# Shaping a nanobody against DinB

A histidine on a helix, with further histidines close by, marks this site on the damage-inducible protein DinB from Saprospirales. The binder is a nanobody, numbered sequentially rather than by an antibody scheme.

Target: MTLDSLLKDYVAYNYWANERIIHWLKTKPAEKITLYVASSFPSLRATLLHIWAAEDIWLHRLQQISPTEFLSNTFQGTDEELFERLLQNSESFKNFINRQSSDFFDLTIAYKHTTGKQYEQYSAEIIQHCMQHSTFHRGQIITIARNLEITDPPKTDYIEYVRLKHSNLL

Starting nanobody: QVQLQESGGGLVQAGGSLRLSCVASGRTYDLPEMVWFRQAPGKERKFVAAIQGGETYYAESVKGRFTISRDNAKNTVHLQMNSLKPEDTAVYYCHSSDDDDFEDYWGKGTQVTVSS

Folding the sequences together gives this model.
Amino acid sequence: MTLDSLLKDYVAYNYWANERIIHWLKTKPAEKITLYVASSFPSLRATLLHIWAAEDIWLHRLQQISPTEFLSNTFQGTDEELFERLLQNSESFKNFINRQSSDFFDLTIAYKHTTGKQYEQYSAEIIQHCMQHSTFHRGQIITIARNLEITDPPKTDYIEYVRLKHSNLL
Amino acid sequence: QVQLQESGGGLVQAGGSLRLSCVASGRTYDLPEMVWFRQAPGKERKFVAAIQGGETYYAESVKGRFTISRDNAKNTVHLQMNSLKPEDTAVYYCHSSDDDDFEDYWGKGTQVTVSS
């Protein structure tokens, strides 16, 4: 297994996990999506919006574009639009990484943080960070849901994804 | 360096009102989420209100009495506190985080004291 093949799997896993979470939450009472629960972000909606915003900005940075505004600051659409846009973005992230040659994973990417500070990071580190960041917040989604008496989450373990892939059950 | 600075605290009689402000500086982007927390002496910091993407959230103890609002043109969030009670006495902190990493920012706090 190579570095590029592992990272390509990781972004495909990320899309699969986001898809499972979103489809699951779509089956729940809509009013619970915006209810306050103590966490890093104050609701299921707020946490999902944060996941989308992070995946969006990191995907732009990997393409050497430094956005000048977080989309979460400007987005005012519906929960349904949020669900759709998050999944579209995660799929675009997956497709972008899967199109890259192995050279890409050895590159350093220069980008400007939202504070104006300049950074230079390996593309592989950026991908790793973004995937870990989304995984962390999906964990918070599960906990927020339990606090809302939603106790039937889907499996989103990376190893579950790998098992399904190796069995041709994706 | 991102800086959050609270203002508008003070001493007020029960039933009175105060308006808190939090100004963000030292950044090129508006912060996506702004949160008010409060901490009474010897107690844990507790959530009060938040605004993100046009959605507002309130702790049950302040719902209907407090209103959070945001002025993106001035990088400022406000907390209008009406019908104040002695139990609202606390240091009020402004908090925010970036969307691209685990960085978070806290103000130094502003004291609100509600006398009976």
């Amino acid at each position: 297994m190579t570095l590029d093949s592992l990272l390509k799997d990781y972004v495909a896993y990320n899309y699969w996990a986001n898809e499972r979470i979103i489809h699951w939450l779509k089956t729940k009472p809509a009013e619970k999506i915006t209810l306050y629960v103590a966490s890093s972000f104050p609701s299921l909606r707020a946490t999902l919006l944060h996941i989308w915003a992070a995946e969006d900005i990191w995907l732009h940075r990997l393409q050497q574009i430094s956005p000048t505004e977080f989309l979460s600051n400007t987005f005012q659409g519906t929960d349904e639009e949020l669900f759709e846009r998050l999944l579209q973005n995660s799929e675009s992230f997956k497709n972008f990484i899967n199109r890259q040659s192995s050279d890409f994973f050895d590159l350093t990417i220069a980008y400007k943080h939202t504070t104006g500070k300049q950074y230079e990071q390996y593309s592989a580190e950026i991908i790793q960070h973004c995937m870990q960041h989304s995984t962390f917040h999906r964990g918070q989604i599960i906990t927020i849901a339990r606090n809302l008496e939603i106790t039937d989450p889907p499996k989103t373990d990376y190893i579950e994804y790998v098992r399904l892939k190796h069995s041709n059950l994706l | 360096q991102v800086q959050l600075q609270e203002s508008g605290g003070g001493l007020v009689q029960a039933g009175g009102s105060l308006r808190l402000s939090c100004v963000a500086s030292g950044r090129t982007y508006d912060l996506p989420e702004m949160v008010w927390f409060r901490q009474a002496p010897g107690k844990e910091r507790k959530f009060v209100a938040a605004i993100q993407g046009g959605e507002t959230y309130y702790a049950e103890s302040v719902k209907g009495r407090f209103t959070i609002s945001r002025d993106n043109a001035k990088n400022t969030v406000h907390l209008q506190m009406n019908s104040l009670k002695p139990e609202d006495t606390a240091v009020y902190y402004c908090h925010s985080s970036d969307d691209d990493d685990f960085e978070d920012y806290w103000g130094k706090g502003t004291q609100v004291t509600v006398s009976s």

That histidine is the target's His50. Every structure and outcome here is a model's prediction, untested by experiment. Each step swaps nanobody residues in the template, the best design so far.

## p.Asp98Asn + p.Asp100Tyr

What happens when CDR3 gives up two acids? The pair is predicted to be very harmful, and no reliable pose emerges. In the template, Asp98 hydrogen-bonds to the target's Thr114, and Asp100 forms a salt bridge with its Arg61. Losing that bridge may matter, but either swap could be responsible.

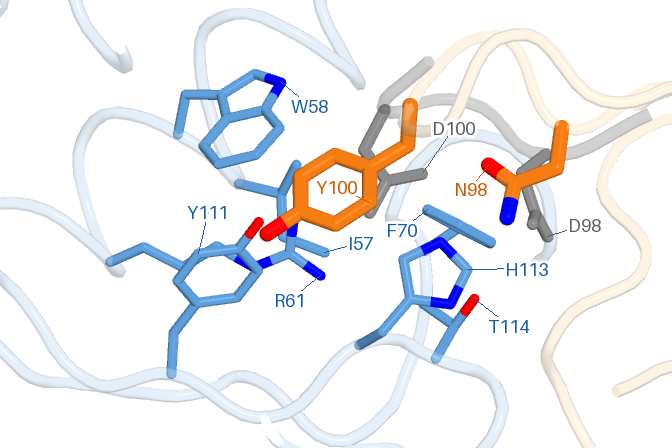
The p.Asp98Asn + p.Asp100Tyr variant laid onto the earlier pose near target Arg61 and Thr114, with old side chains gray, new ones orange and target residues blue. The close-ups each come from a single predicted structure, whose polar contacts are dashed; a bond that most other predictions lack is treated as absent in the text.

## p.Asp100Glu

Can the acid simply be longer? The swap is computed to be unfavorable. Glu100 keeps the bridge to target Arg61 but loses contact with Trp58, while CDR1 loses hydrogen bonds to the target's Thr114 and Pro67. The extra length may shift the nanobody.

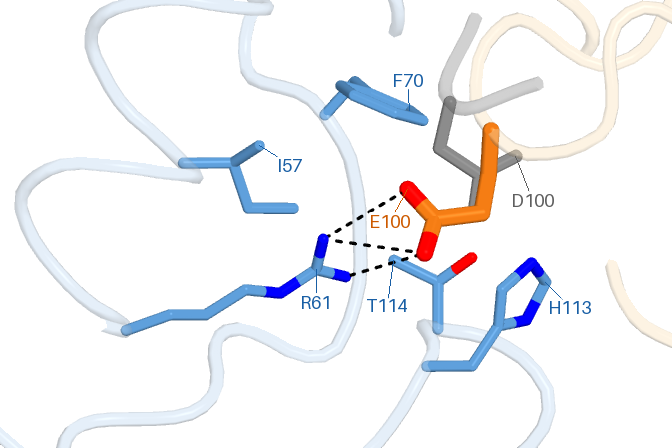
p.Asp100Glu near target Arg61, Phe70 and His113, with the old binder laid onto the new pose.

## p.Pro32Asn

Does CDR1 accept an amide for its proline? By the model, this variant is far less likely to bind. Pro32 rests against target Phe70, and its ring restrains the backbone. Either role could matter here, but the variant has no dependable pose to inspect.

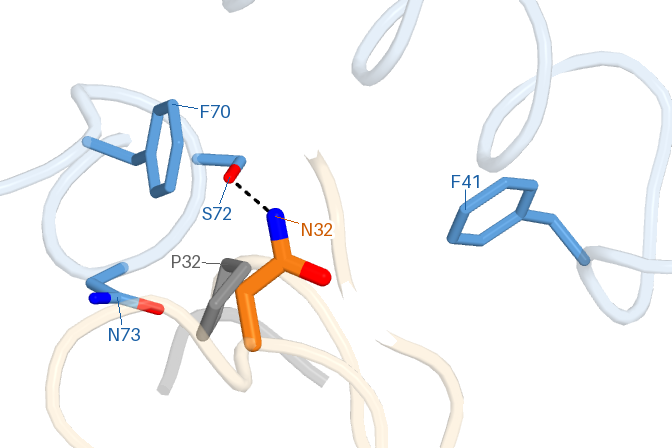
p.Pro32Asn near target Phe70, Ser72 and Asn73.

## p.Gln52Tyr + p.Asp100Glu

What if the longer acid comes with a ring in CDR2? The combination is predicted to be helpful and becomes the template. Gln52 touches target Ala46 and Leu49, hydrogen-bonding to the former's backbone. Tyr52 gives up that bond but extends the packing to Phe41 and Ser72, and the nanobody's Gly53 gains a backbone hydrogen bond to target Arg45. Since Glu100 alone is unfavorable, the gain points to the tyrosine, probably through its fit to this largely nonpolar patch.

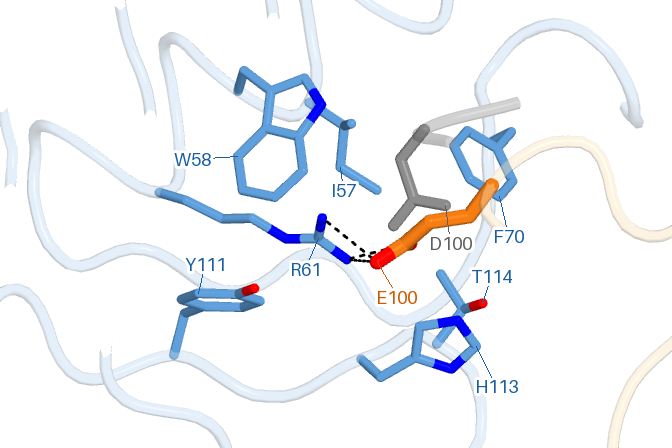
p.Asp100Glu near target Arg61, Phe70 and His113.

## p.Phe102Glu

How does an acid fare among the histidines? The model finds this design more likely to bind, and it is carried forward. Phe102 in CDR3 lies against target His133 and His137; Glu102 hydrogen-bonds to both and to His50. Nearby, Glu100 gains hydrogen bonds to target Thr114. A carboxylate suits histidine donors, though removing the bulky ring could itself be the benefit.

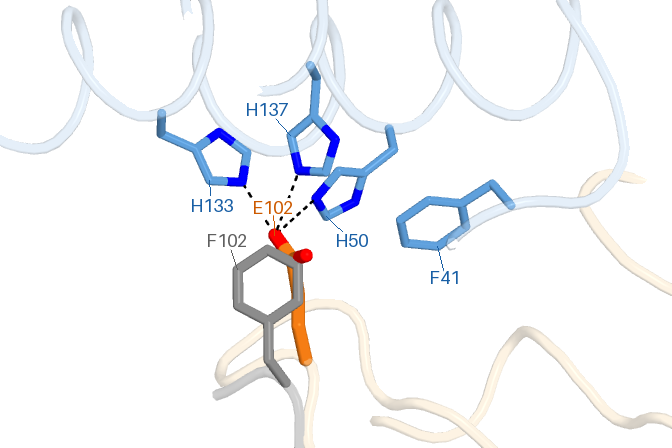
p.Phe102Glu beside target His50, His133 and His137.

## p.Arg27Gln + p.Tyr52Lys + p.Asp101Gln

What follows from a swap in each CDR? The result is computed to be strongly unfavorable, with no trustworthy pose. In the template, Arg27 only grazes target Thr115, Asp101 hydrogen-bonds to target His113, and Tyr52 covers the nonpolar patch. A charged lysine on that patch is a plausible culprit, although it is not tested alone.

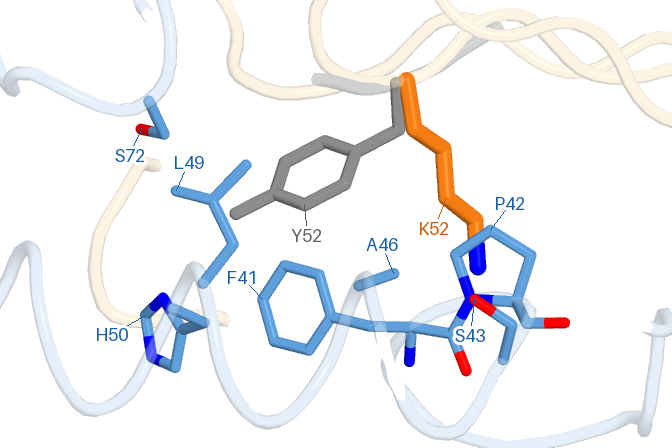
p.Tyr52Lys laid onto the earlier pose near target Phe41, Ala46 and Leu49.

## p.Pro32Leu + p.Glu100Leu

Will leucines serve in CDR1 and CDR3? Together they are predicted to be very harmful. Pro32 only brushes the target by now, and Leu32 makes no lasting contact. Leu100 still touches target Phe70 but cannot reproduce the bridge to Arg61 or the bonds to Thr114, which may explain the drop.

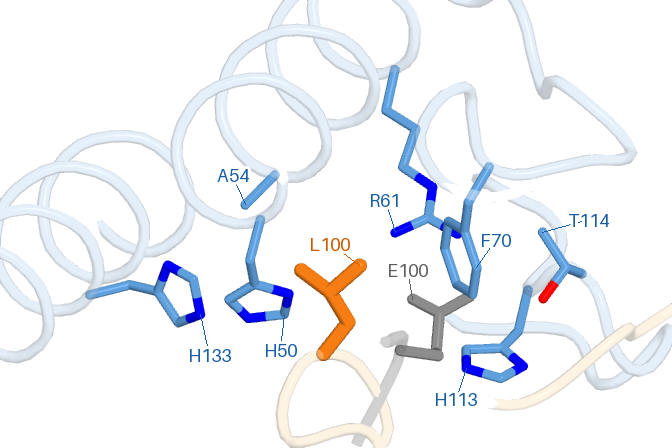
p.Glu100Leu near target Arg61, Phe70 and Thr114.

## p.Pro32Asn + p.Glu33Leu + p.Asp99Glu

How does Asn32 behave with new companions? This trio is computed to be favorable and becomes the template. Asn32 hydrogen-bonds to target Ser72 and lies against Asn73. Leu33 settles onto target Phe41 and Pro42, nonpolar residues that Glu33 scarcely reaches. Glu99 preserves the aspartate's bonds to target His50 and Ser72. No single swap can take the credit, but Asn32, so damaging in the starting design, evidently depends on context.

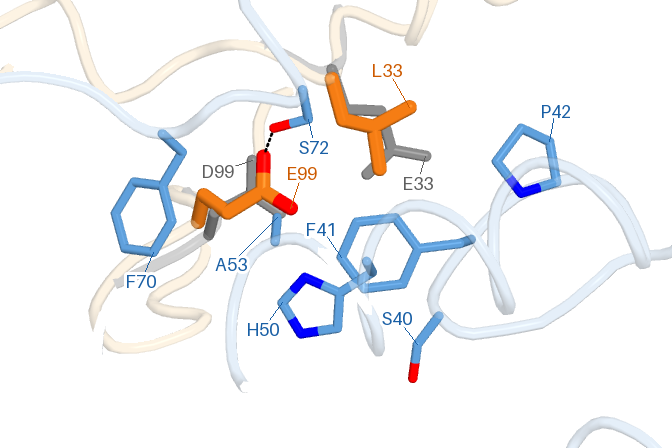
p.Asp99Glu and p.Glu33Leu near target Phe41, Pro42, His50 and Ser72.

## p.Tyr57His + p.Asp101Gly

What do smaller residues in CDR2 and CDR3 bring? They leave the nanobody much less likely to bind, by the model. His57 retains the tyrosine's packing against target Tyr36 and Pro42 but loses its hydrogen bond to Ser43. Asp101 hardly touches the target, yet glycine may loosen CDR3: Glu100 loses its bonds to target Thr114, and Glu102 its bond to target His50.

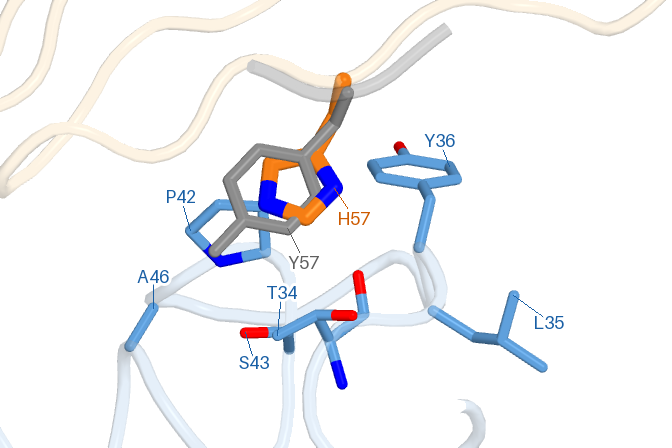
p.Tyr57His near target Tyr36, Pro42 and Ser43.

## p.Tyr52Glu + p.Glu55Phe + p.Glu100Arg

Can the charges be redistributed? The model rates this as highly unfavorable and finds no convincing pose. Each swap is suspect. Glu52 brings charge to the nonpolar patch, Phe55 cannot keep the salt bridge from CDR2 to target Arg45, and Arg100 would face the like charge of target Arg61.

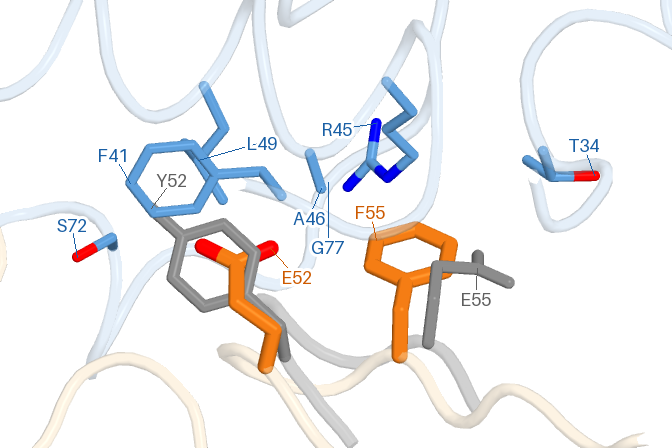
p.Tyr52Glu and p.Glu55Phe near target Phe41, Arg45 and Leu49.

## p.Arg27Lys + p.Tyr52Phe

Do conservative swaps register? These are predicted to be harmless, with no clear gain, so the template stays. Position 27 remains at the margin of the interface. Phe52 meets the same target residues as the tyrosine, suggesting that the ring matters more than its hydroxyl.

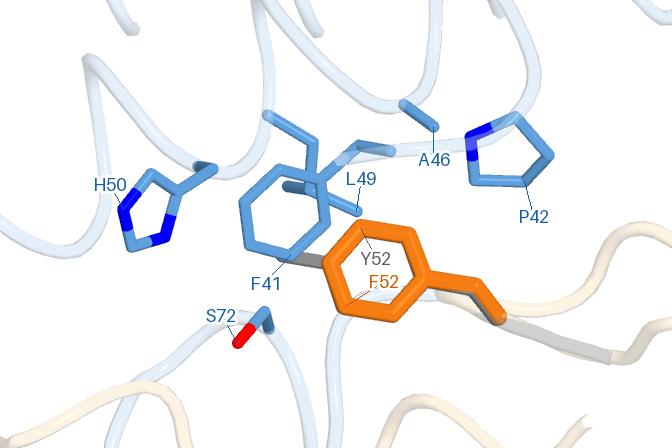
p.Tyr52Phe near target Phe41, Ala46, Leu49 and Ser72.

## p.Glu102Leu

What does a nonpolar chain do beside the histidines? The design is about as likely to bind, by the model, and Glu102 is retained. Leu102 gives up the hydrogen bonds to target His50, His133 and His137 and leans on Phe41 instead. Those bonds therefore look replaceable: either the new packing compensates, or the earlier gain comes mainly from removing phenylalanine.

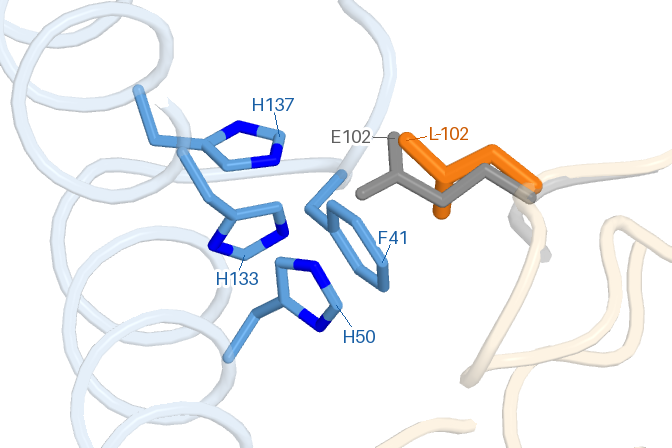
p.Glu102Leu near target Phe41, His50, His133 and His137.

## p.Arg27Thr + p.Asn32Gln + p.Glu100Trp

What about a large ring in CDR3, with two CDR1 swaps? The set is predicted to do great harm. Thr27, like the arginine, has no stable contact, and Gln32 moves from target Ser72 and Asn73 to Phe70. Trp100 packs among target His50, Ile57 and Trp58, but the Arg61 bridge disappears and Glu99 loses hold of target His50. The added packing apparently fails to repay the polar losses.

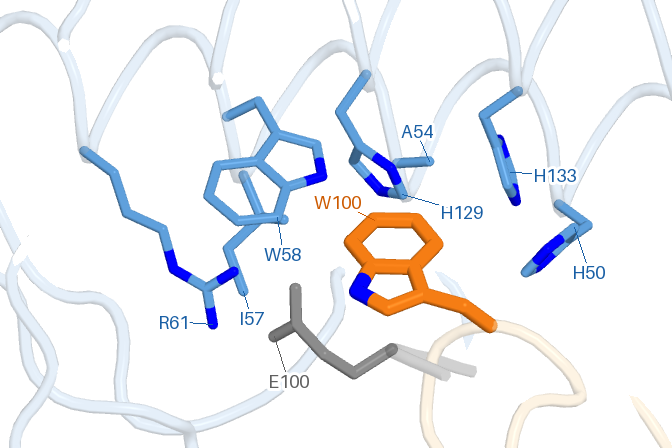
p.Glu100Trp near target His50, Trp58 and Arg61, with the old binder laid onto the new pose.

## p.Asn32Thr

Can a hydroxyl stand in for the amide? The swap is computed to be neutral, and the template keeps Asn32. Thr32 still touches target Asn73 but drops the hydrogen bond to Ser72, so that bond seems dispensable.

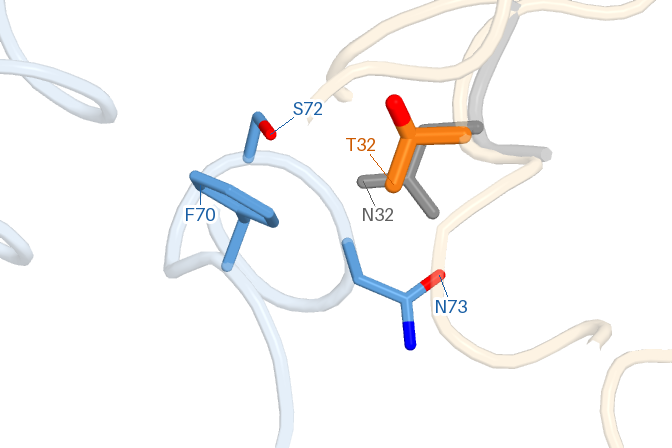
p.Asn32Thr near target Ser72 and Asn73.

## p.Tyr29Arg + p.Leu33Thr + p.Tyr52Leu

What comes of exchanging two rings and a leucine? Binding becomes far less likely, by the model. Arg29 leaves the tyrosine's place on target Thr114 and Thr115 for Thr68 and Asn73. Thr33 keeps only target Pro42, and Leu52 only target Ala46. Both lose target Phe41, a possible cause that cannot be separated from the CDR1 rearrangement.

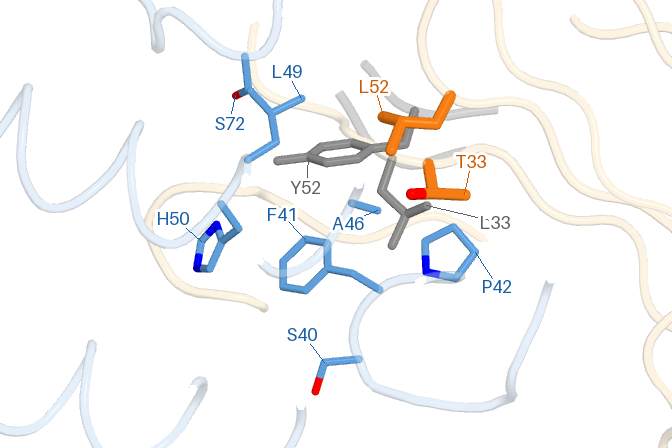
p.Tyr52Leu and p.Leu33Thr near target Phe41, Pro42, Ala46 and Leu49.

## What DinB wants from a binder

The best design carries p.Pro32Asn + p.Glu33Leu + p.Gln52Tyr + p.Asp99Glu + p.Asp100Glu + p.Phe102Glu. By the model, it is far more likely to bind than the starting nanobody, and its predicted interface is confident.

Final nanobody: QVQLQESGGGLVQAGGSLRLSCVASGRTYDLNLMVWFRQAPGKERKFVAAIYGGETYYAESVKGRFTISRDNAKNTVHLQMNSLKPEDTAVYYCHSSDEEDEEDYWGKGTQVTVSS

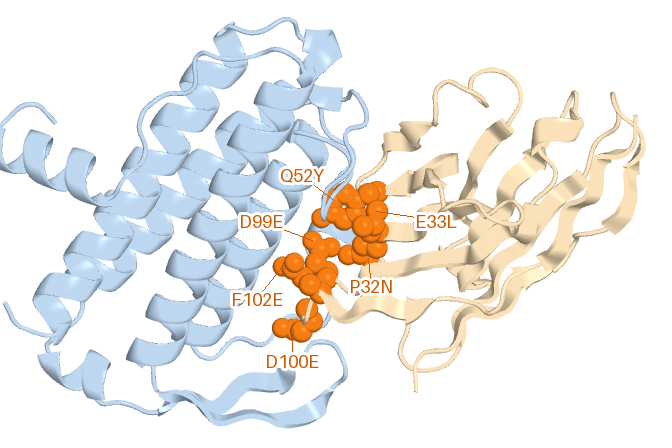
The whole final complex, with the target pale blue, the binder pale orange and side chains that differ from the start as orange spheres.

The predictions favor an aromatic ring, tyrosine or phenylalanine, at nanobody position 52 against target Phe41, Ala46 and Leu49, with Leu33 alongside. They also favor acids at 100, facing target Arg61, and at 99, facing target His50 and Ser72. The best design keeps Glu55 at target Arg45, Tyr57 at target Ser43 and Tyr29 at target Thr114, though these are only ever changed in combination.

There is more freedom at 102, where glutamate or leucine serves, and at 32, where asparagine or threonine fits once the surrounding swaps are present. The combinations predicted to be harmful argue against removing the acid at 100, putting a charged or smaller residue in place of the ring at 52, or pairing histidine at 57 with glycine at 101.